# Reading a nanobody interface on a DUF305 protein, one variant at a time

The target was a DUF305 domain-containing protein from Gemmatimonadota, possibly represented here by a single domain. Its site was a largely helical surface with a short loop, mixing charged side chains with small nonpolar ones. All structures and binding outcomes described here were computed, and none came from experiment.

Target sequence: MQTIRRIVAVATVAAAVLWPPRAIGAQDHPQHTMSHQGMPELRPIPDGALQTAADVQFMQGMIAHHGQAIHMSRLADQRGGDARLIRFAKKIDQSQISEIVLMQGWLHDHGQVVPDTAAYHTIMMTGMLTRDELAELATVRGAVFDRRFLRLMIRHHEGAIQMVADLLATPGAAQDVDVDVLANEIELVQSAEIDLMRQMLANLEGAK

Starting nanobody (VHH) binder: EVQLVESGGGLVQAGGSLRLSCVASGIDIEDHQMAWYRQPPGNERDWVATIEGDKTIYADSVKGRFTVSRDNAKNTLYLQMNSLEPEDTATYYCWDQENDIWGQGTLVTVSS

Structure prediction before any mutation:
């Protein structure tokens, strides 16, 4: 356990990983570690299972990532200036709640820790807002809110797309069909939403 | 016409203090949400603190060291900066949320 695990472990994930290592690590660590802070401990995965540690960590991290997007989107109801942005934020809220329920169900069915929508307070993933960024967003309103929301939400979405890319590039990951389907759906939908947000941002910055 | 003019920046050694001022004209700052931002050299503008009415809120990096306040009679917003660190080196701007108007900025340099 101890030895190879440093890499494999269980690595479980944590090392759970039953694998190499170096992959991640070369280990240098600071930057990569910072991107994935606060993850729950991995519970044992049965021998021969299709799901992997990467799948579990993806689901757990994406729940936190989505929870922050929902929080940001709910600020738009009180703070937004542009009606189209406010309606778009409500769509993000609704769709990402639905995806969280799917991820929570999957984690529950596989015996893993199930984060709730507030997990963004402890789990930090790529593209997520810092506490200061989130606090500042809550202080602005009108056109200023709209532009800041769009810039921050674009970065947030780019983080989710990167999480999908990292999952799909991990050997053995996403063999479980539910994981594969959800990861690809997230990438597809959030790419389209980025395009829409960039268009809205350009329109707001070009308005005179 | 609304104008905001910052002053009080300068060179200070680490551990020192400065007080920045932002004099407003064309508005009553008492009625507006006002904020301080800073732009470190070569970086984007970062939020520092916001004041509206009696409510204040601070970025984590300055909490406990910086205090925003205002003097309504002088129509002036203040930023008291204590325990300064080299990482506080930046051009500091005041901002009027309601009009989306910035001052010209005042440079603070903290030497080690």
């Amino acid at each position: 356990m101890q030895t190879i695990r440093r890499i494999v472990a269980v690595a479980t994930v944590a090392a759970a990983v039953l694998w190499p290592p170096r992959a991640i690590g070369a280990q240098d660590h600071p930057q990569h570690t910072m991107s994935h802070q606060g993850m729950p401990e991995l519970r044992p995965i049965p021998d021969g299972a299709l799901q992997t540690a990467a799948d579990v960590q993806f689901m757990q991290g994406m729940i936190a990532h989505h929870g922050q997007a929902i929080h940001m989107s709910r600020l738009a109801d009180q703070r937004g200036g542009d009606a189209r942005l406010i309606r778009f934020a409500k769509k993000i809220d609704q769709s990402q709640i639905s995806e969280i329920v799917l991820m929570q169900g999957w984690l529950h069915d596989h015996g893993q820790v199930v984060p709730d929508t507030a997990a963004y307070h402890t789990i930090m993933m790529t593209g997520m807002l810092t506490r200061d960024e989130l606090a500042e967003l809550a202080t602005v309103r009108g056109a200023v809110f709209d532009r800041r929301f769009l810039r921050l939400m674009i970065r947030h979405h780019e983080g989710a797309i990167q999480m999908v890319a990292d999952l799909l590039a991990t050997p053995g990951a996403a063999q479980d069909v539910d994981v594969d389907v959800l990861a690809n759906e997230i990438e597809l939908v959030q790419s389209a939403e980025i395009d829409l947000m960039r268009q809205m941002l350009a329109n707001l910055e070009g308005a005179k | 016409e609304v104008q905001l003019v910052e002053s009080g920046g300068g060179l200070v050694q680490a551990g020192g203090s400065l007080r920045l001022s932002c004099v407003a004209s064309g508005i009553d700052i008492e009625d507006h949400q006002m904020a301080w931002y800073r732009q470190p050299p070569g970086n984007e503008r970062d939020w520092v603190a916001t004041i509206e009415g009696d409510k204040t809120i601070y970025a984590d990096s300055v909490k406990g060291r910086f205090t925003v306040s205002r003097d309504n009679a002088k129509n002036t917003l203040y930023l008291q900066m204590n325990s300064l660190e080299p990482e506080d080196t930046a051009t500091y701007y005041c901002w009027d949320q309601e009009n989306d108007i910035w001052g010209q900025g005042t440079l603070v340099t903290v030497s080690s």

Residues are numbered sequentially along each chain, without an antibody numbering scheme. On the target, R131, D132, A135, E136 and T139 lay in a helix, V140 and R141 in the loop, and V144, R147 and R148 in the next helix. The binder met this surface with its three complementarity-determining regions (CDRs) and with framework residues Y37, W47 and D60.

Each variant was made from the best design so far, called the current lead, and compared with it. Mutations always refer to the binder.

## 1. Q33E

The CDR1 mutation Q33E was predicted to be damaging. The glutamine had hydrogen-bonded to target R141 and to the backbone of target T139. Glutamate formed a salt bridge with R141 but gave up the backbone bond, while binder Q97 gained one to T139. The new charge pair may not have repaid the cost of stripping water from a carboxylate, and the starting design remained the lead.

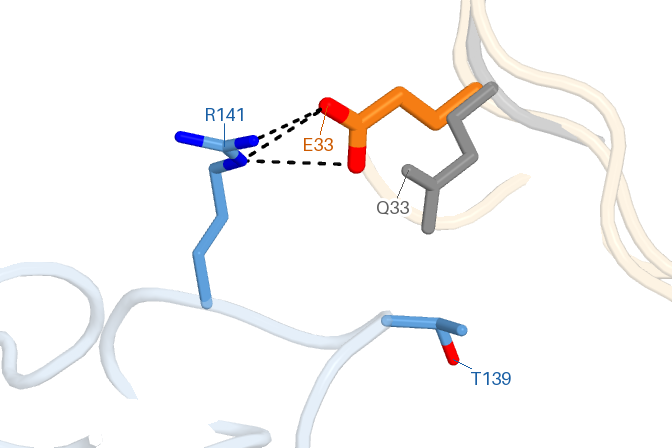
Q33E beside target T139 and R141, with the old side chain in gray, the new one in orange and target residues in blue. The close-ups each come from a single predicted structure, whose polar contacts are dashed; a bond that most other predictions lack is treated as absent in the text.

## 2. D100Q

D100Q, in CDR3, was predicted to be severely damaging. The aspartate had rested against target V144 and formed a salt bridge with target R147. With glutamine, the binder could not be placed reliably on the target. A neutral amide cannot balance arginine's charge, which suggested that this ion pair mattered.

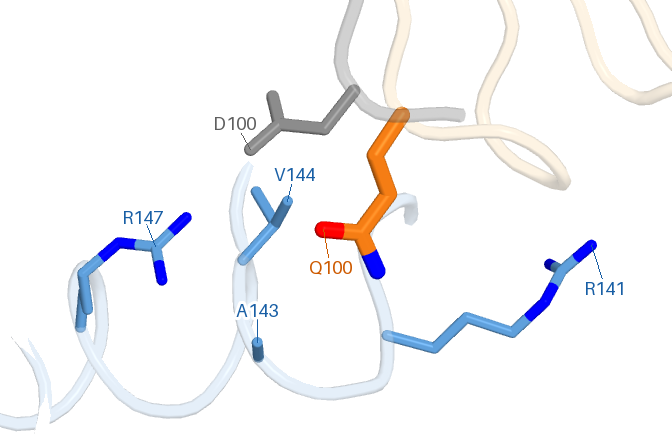
D100Q with target R141, V144 and R147.

## 3. I57D and E98P

Combining I57D in CDR2 with E98P in CDR3 was predicted to do major damage, and left no dependable model of the complex. I57 had only grazed target A135 and T139, whereas E98 had formed a salt bridge with target R141. Proline removed that charge and restricted the loop backbone, while aspartate put a charge beside an uncharged patch. Either could have been responsible.

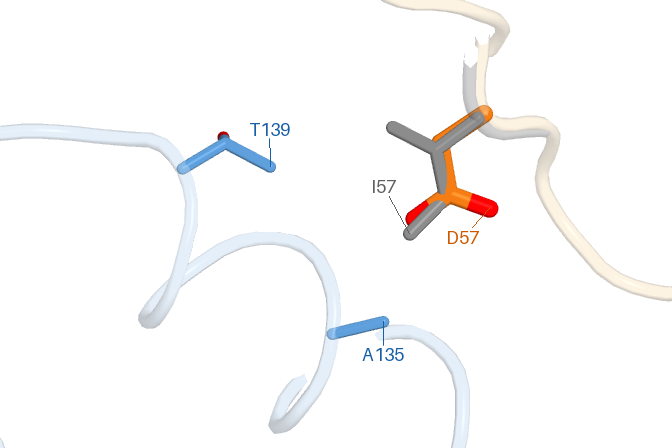
I57D overlaid on the earlier pose, near target A135 and T139.

## 4. A59Y

A large loss in predicted binding followed A59Y in CDR2. The small alanine had made only glancing contact with target D132, and with tyrosine the binder's position became uncertain. A bulky, uncharged ring may have been a poor neighbor for that aspartate, although no reliable contacts were available to confirm this.

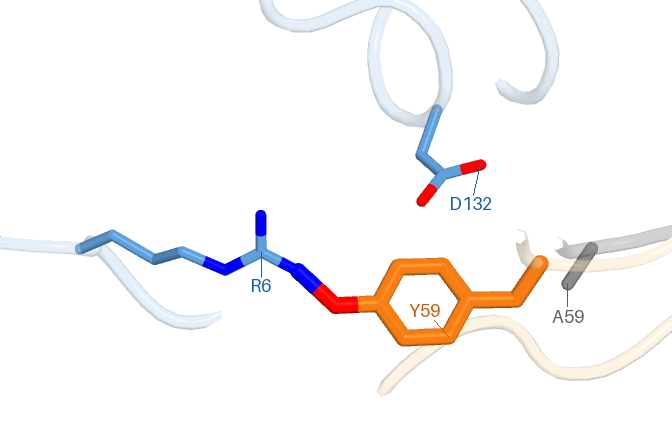
A59Y with target R6 and D132.

## 5. I57P and A59R

Together, the CDR2 mutations I57P and A59R were predicted to be advantageous. Proline packed against target T139, which isoleucine had scarcely reached. Arginine lay against target D132 and formed a salt bridge with it, supplying a complementary charge that alanine and tyrosine lacked.

Elsewhere, binder W47 gained packing on T139, binder Q97 bonded to the T139 backbone, and binder E52 added a salt bridge with target R79. The benefit could not be assigned to either mutation alone, and both entered the current lead.

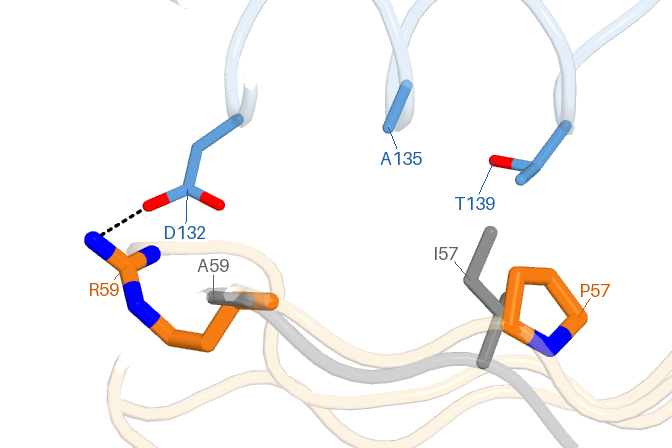
I57P and A59R beside target D132, A135 and T139.

## 6. Q33V

Q33V was also predicted to be advantageous. Valine gave up the glutamine's hydrogen bonds to target R141 and the T139 backbone, and only brushed those residues, so the contacts did not explain the gain. Considered alongside Q33E, the result suggested that a compact nonpolar group was easier to accommodate here than a longer polar one. V33 was carried forward.

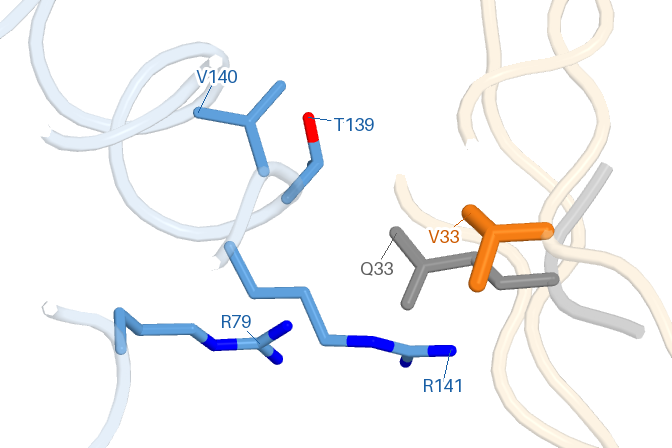
Q33V with target R79, T139, V140 and R141.

## 7. Q97D

In CDR3, Q97D was predicted to be highly damaging. The glutamine had packed on target V140 and hydrogen-bonded to the backbone of T139 and R141. Aspartate merely skimmed this stretch. Binder W47 also lost its packing on T139, although binder D100 regained contact with target V144. An amide can donate hydrogen bonds to backbone carbonyls, and a carboxylate's inability to do so plausibly accounted for the loss.

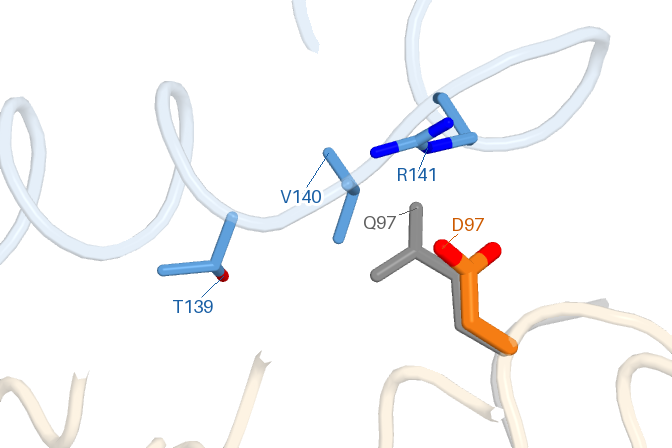
Q97D near target T139, V140 and R141, with the old binder overlaid on the new pose.

## 8. R59Q and D100S

The pair R59Q and D100S was predicted to be very damaging, with no trustworthy binding arrangement. Binder R59 had formed a salt bridge with target D132, and binder D100 with target R147. Neutral replacements removed the charge pairing at both ends of the site. The result agreed with D100Q but could not separate the two mutations.

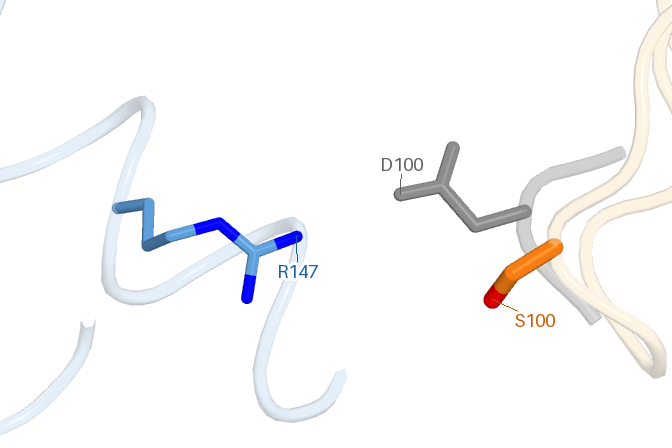
D100S overlaid on the earlier pose, beside target R147.

## 9. W95K

Predicted binding fell sharply with W95K in CDR3. The tryptophan had covered target V140 and V144, whereas lysine brought a positive charge close to target R148. The binder shifted, losing the packing of its W47 on target T139 and the bonds from its Q97 to the target backbone. Lost hydrophobic cover and charge repulsion probably both contributed.

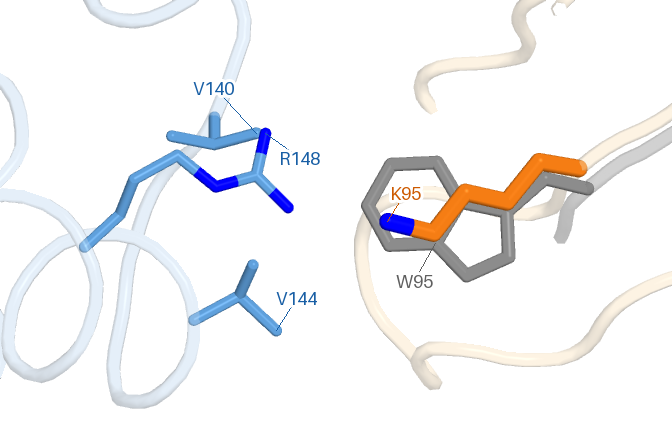
W95K with target V140, V144 and R148.

## 10. R59A and Q97D

R59A combined with Q97D was predicted to be strongly damaging. These mutations removed the arginine that paired with target D132 and the amide that bonded to the target's T139 and R141 backbone. Q97D alone had been harmful but still yielded a defined complex, whereas this variant did not. The difference hinted that R59 helped hold the binder in place.

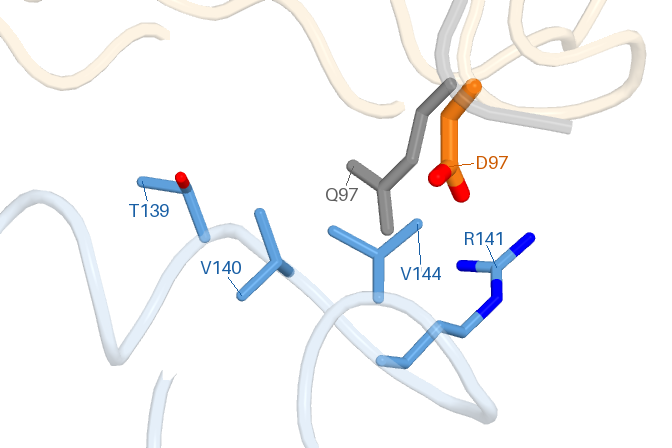
Q97D overlaid on the earlier pose, near target T139, V140, R141 and V144.

## 11. Q97Y

Severe damage was predicted for Q97Y, and the binder found no convincing position. The glutamine had fitted against target V140 while bonding to the backbone on either side. Tyrosine also carries a hydrogen-bond donor, but at the tip of a large rigid ring, which probably could not reproduce that geometry.

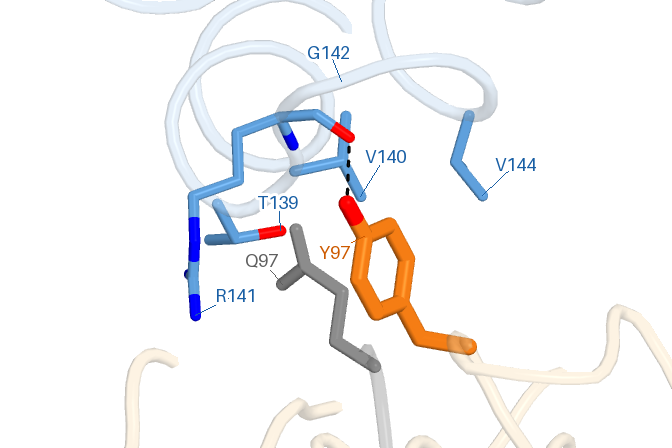
Q97Y beside the target stretch from T139 to V144.

## 12. E52Y

The CDR2 mutation E52Y was predicted to be markedly damaging. Glutamate had formed salt bridges with target R79 and R141, but tyrosine made no persistent contact with the target. The binder moved, and its E98 lost the salt bridge with R141 as well. A negative charge at position 52 seemed to help organize this arginine-rich region.

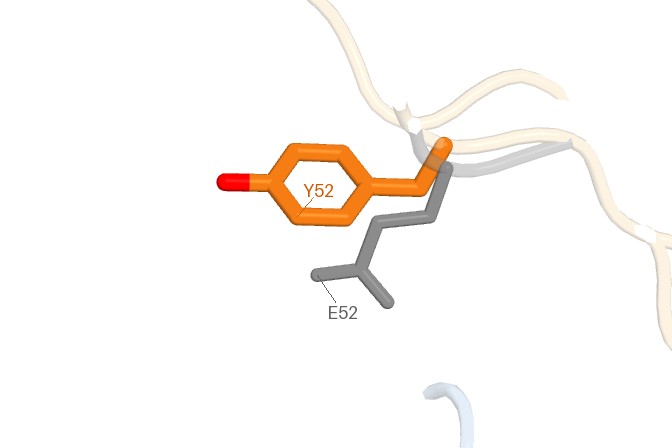
E52Y with the old binder overlaid on the new pose and no target residue close enough to draw.

## 13. Q97V

Q97V was predicted to be heavily damaging, leaving the binding arrangement unresolved. Valine might have been expected to suit the neighboring target V140, but its side chain could not replace the glutamine's hydrogen bonds to the T139 and R141 backbone. Nonpolar character alone appeared insufficient here.

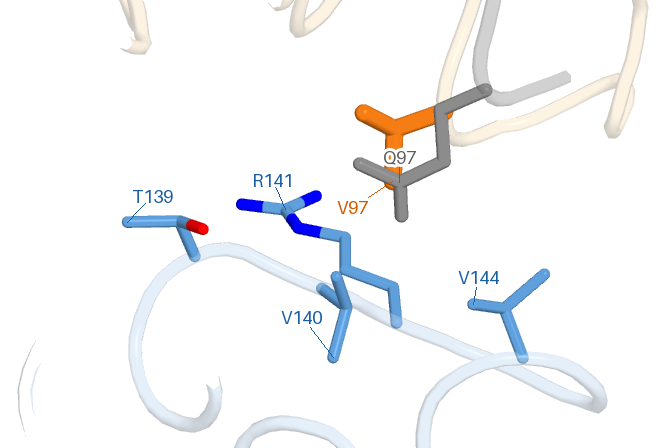
Q97V with target T139, V140, R141 and V144.

## 14. T50H

For T50H in CDR2, the prediction was substantial damage. Histidine packed against target T139, as threonine had, but the binder shifted. Its P57 came away from T139, and its D100 lost the salt bridge with target R147. The larger ring may have preserved a local contact at the expense of the overall fit.

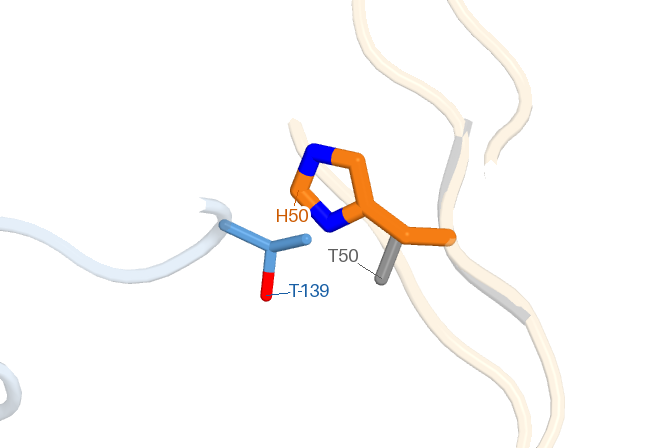
T50H beside target T139, with the old binder overlaid on the new pose.

## 15. E52L and R59K

Making E52L and R59K together was predicted to be greatly damaging. Lysine retained arginine's packing and salt bridge with target D132. Leucine lost the glutamate's salt bridges with target R79 and R141 and found no stable contact in their place. This pattern and the E52Y result pointed toward position 52, although R59K was never tested alone.

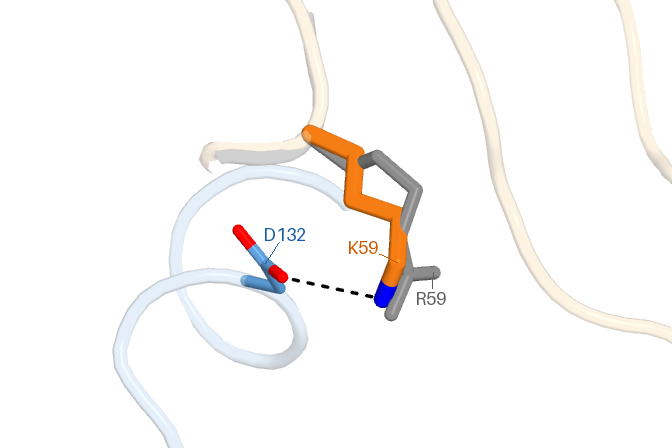
R59K beside target D132, with the old binder overlaid on the new pose.

## 16. Q97N

Q97N was predicted to be advantageous. Asparagine, an amide shorter by one methylene group, kept the hydrogen bond to the target R141 backbone while giving up the T139 bond and the packing on V140.

Around it, the backbone of binder D31 gained a hydrogen bond to R141, binder V33 packed against that arginine, and binder T50 hydrogen-bonded to T139. The shorter side chain may have let these residues settle closer while preserving the amide that aspartate, tyrosine and valine lacked. N97 joined the current lead.

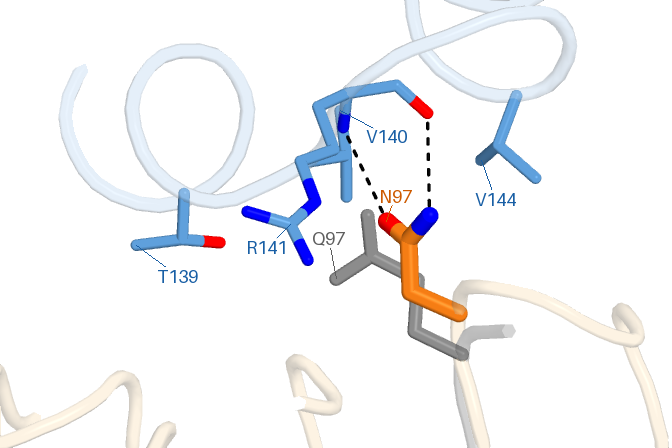
Q97N with target T139, V140, R141 and V144.

## 17. E98I

The CDR3 mutation E98I was predicted to be profoundly damaging. The glutamate's salt bridge with target R141 disappeared, and isoleucine formed no lasting target contact. Binder D31 and V33 also lost their hold on R141, suggesting that E98 helped position the arginine for its other partners.

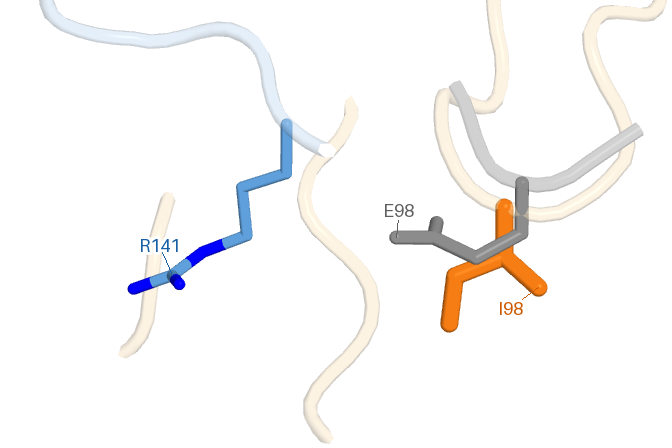
E98I beside target R141.

## 18. W95V

W95V was predicted to cause extensive damage. Valine did not maintain the tryptophan's contact with target V140 and V144. Binder N97 now packed on V140 but lost its bond to the R141 backbone, and binder D31 and V33 disengaged from R141. Since both lysine and valine fared poorly, position 95 appeared to need a broad nonpolar surface.

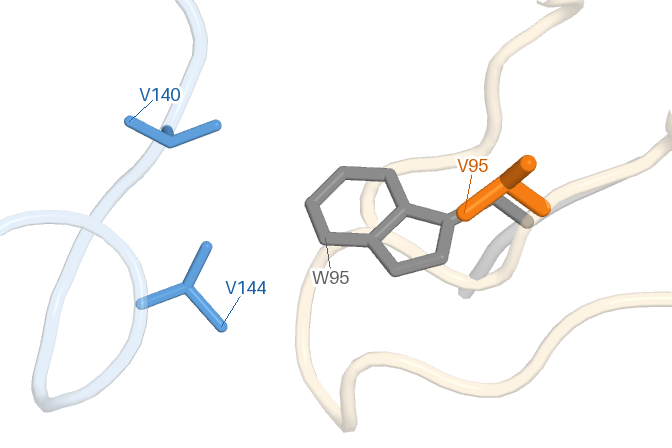
W95V with target V140 and V144.

## The best design and what the target favored

The best design was variant 16, carrying Q33V, I57P, A59R and Q97N. It was predicted to bind far better than the starting nanobody, and its interface was modelled with confidence.

Final sequence: EVQLVESGGGLVQAGGSLRLSCVASGIDIEDHVMAWYRQPPGNERDWVATIEGDKTPYRDSVKGRFTVSRDNAKNTLYLQMNSLEPEDTATYYCWDNENDIWGQGTLVTVSS

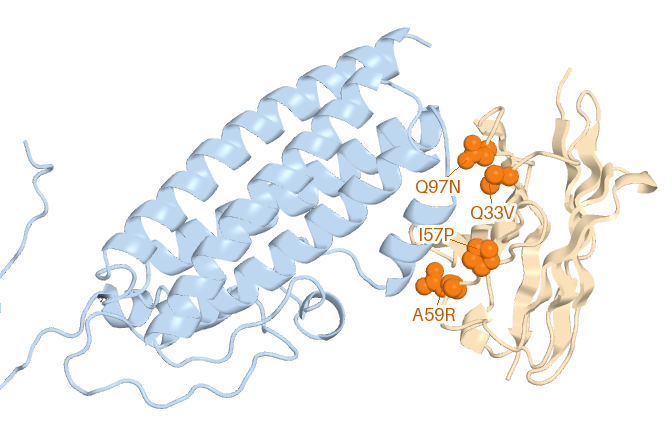
The final complex, with the target in pale blue, the binder in pale orange and the mutated side chains as orange spheres.

The predictions favored complementary charges across the site: acidic binder residues at 52, facing target R79 and R141, at 98, facing R141, and at 100, facing R147. A basic residue at binder position 59 suited target D132, although its benefit was never isolated from that of P57.

Between those charges, shape mattered. The models favored a large aromatic residue at 95 over target V140 and V144, a short amide at 97 against the R141 backbone, and a small nonpolar residue at 33 beside R141. The compact binder residues T50 and P57 fitted around target T139. Framework residues Y37, W47 and D60 contacted the helix from target R131 to T139 but were never varied, so their preferences remained untested.

The predictions argued against neutralizing binder positions 52, 98 or 100, placing rings such as histidine at 50 or tyrosine at 59 or 97, and shrinking or charging W95. They also disfavored acids at 33 and 97, even with target R141 nearby.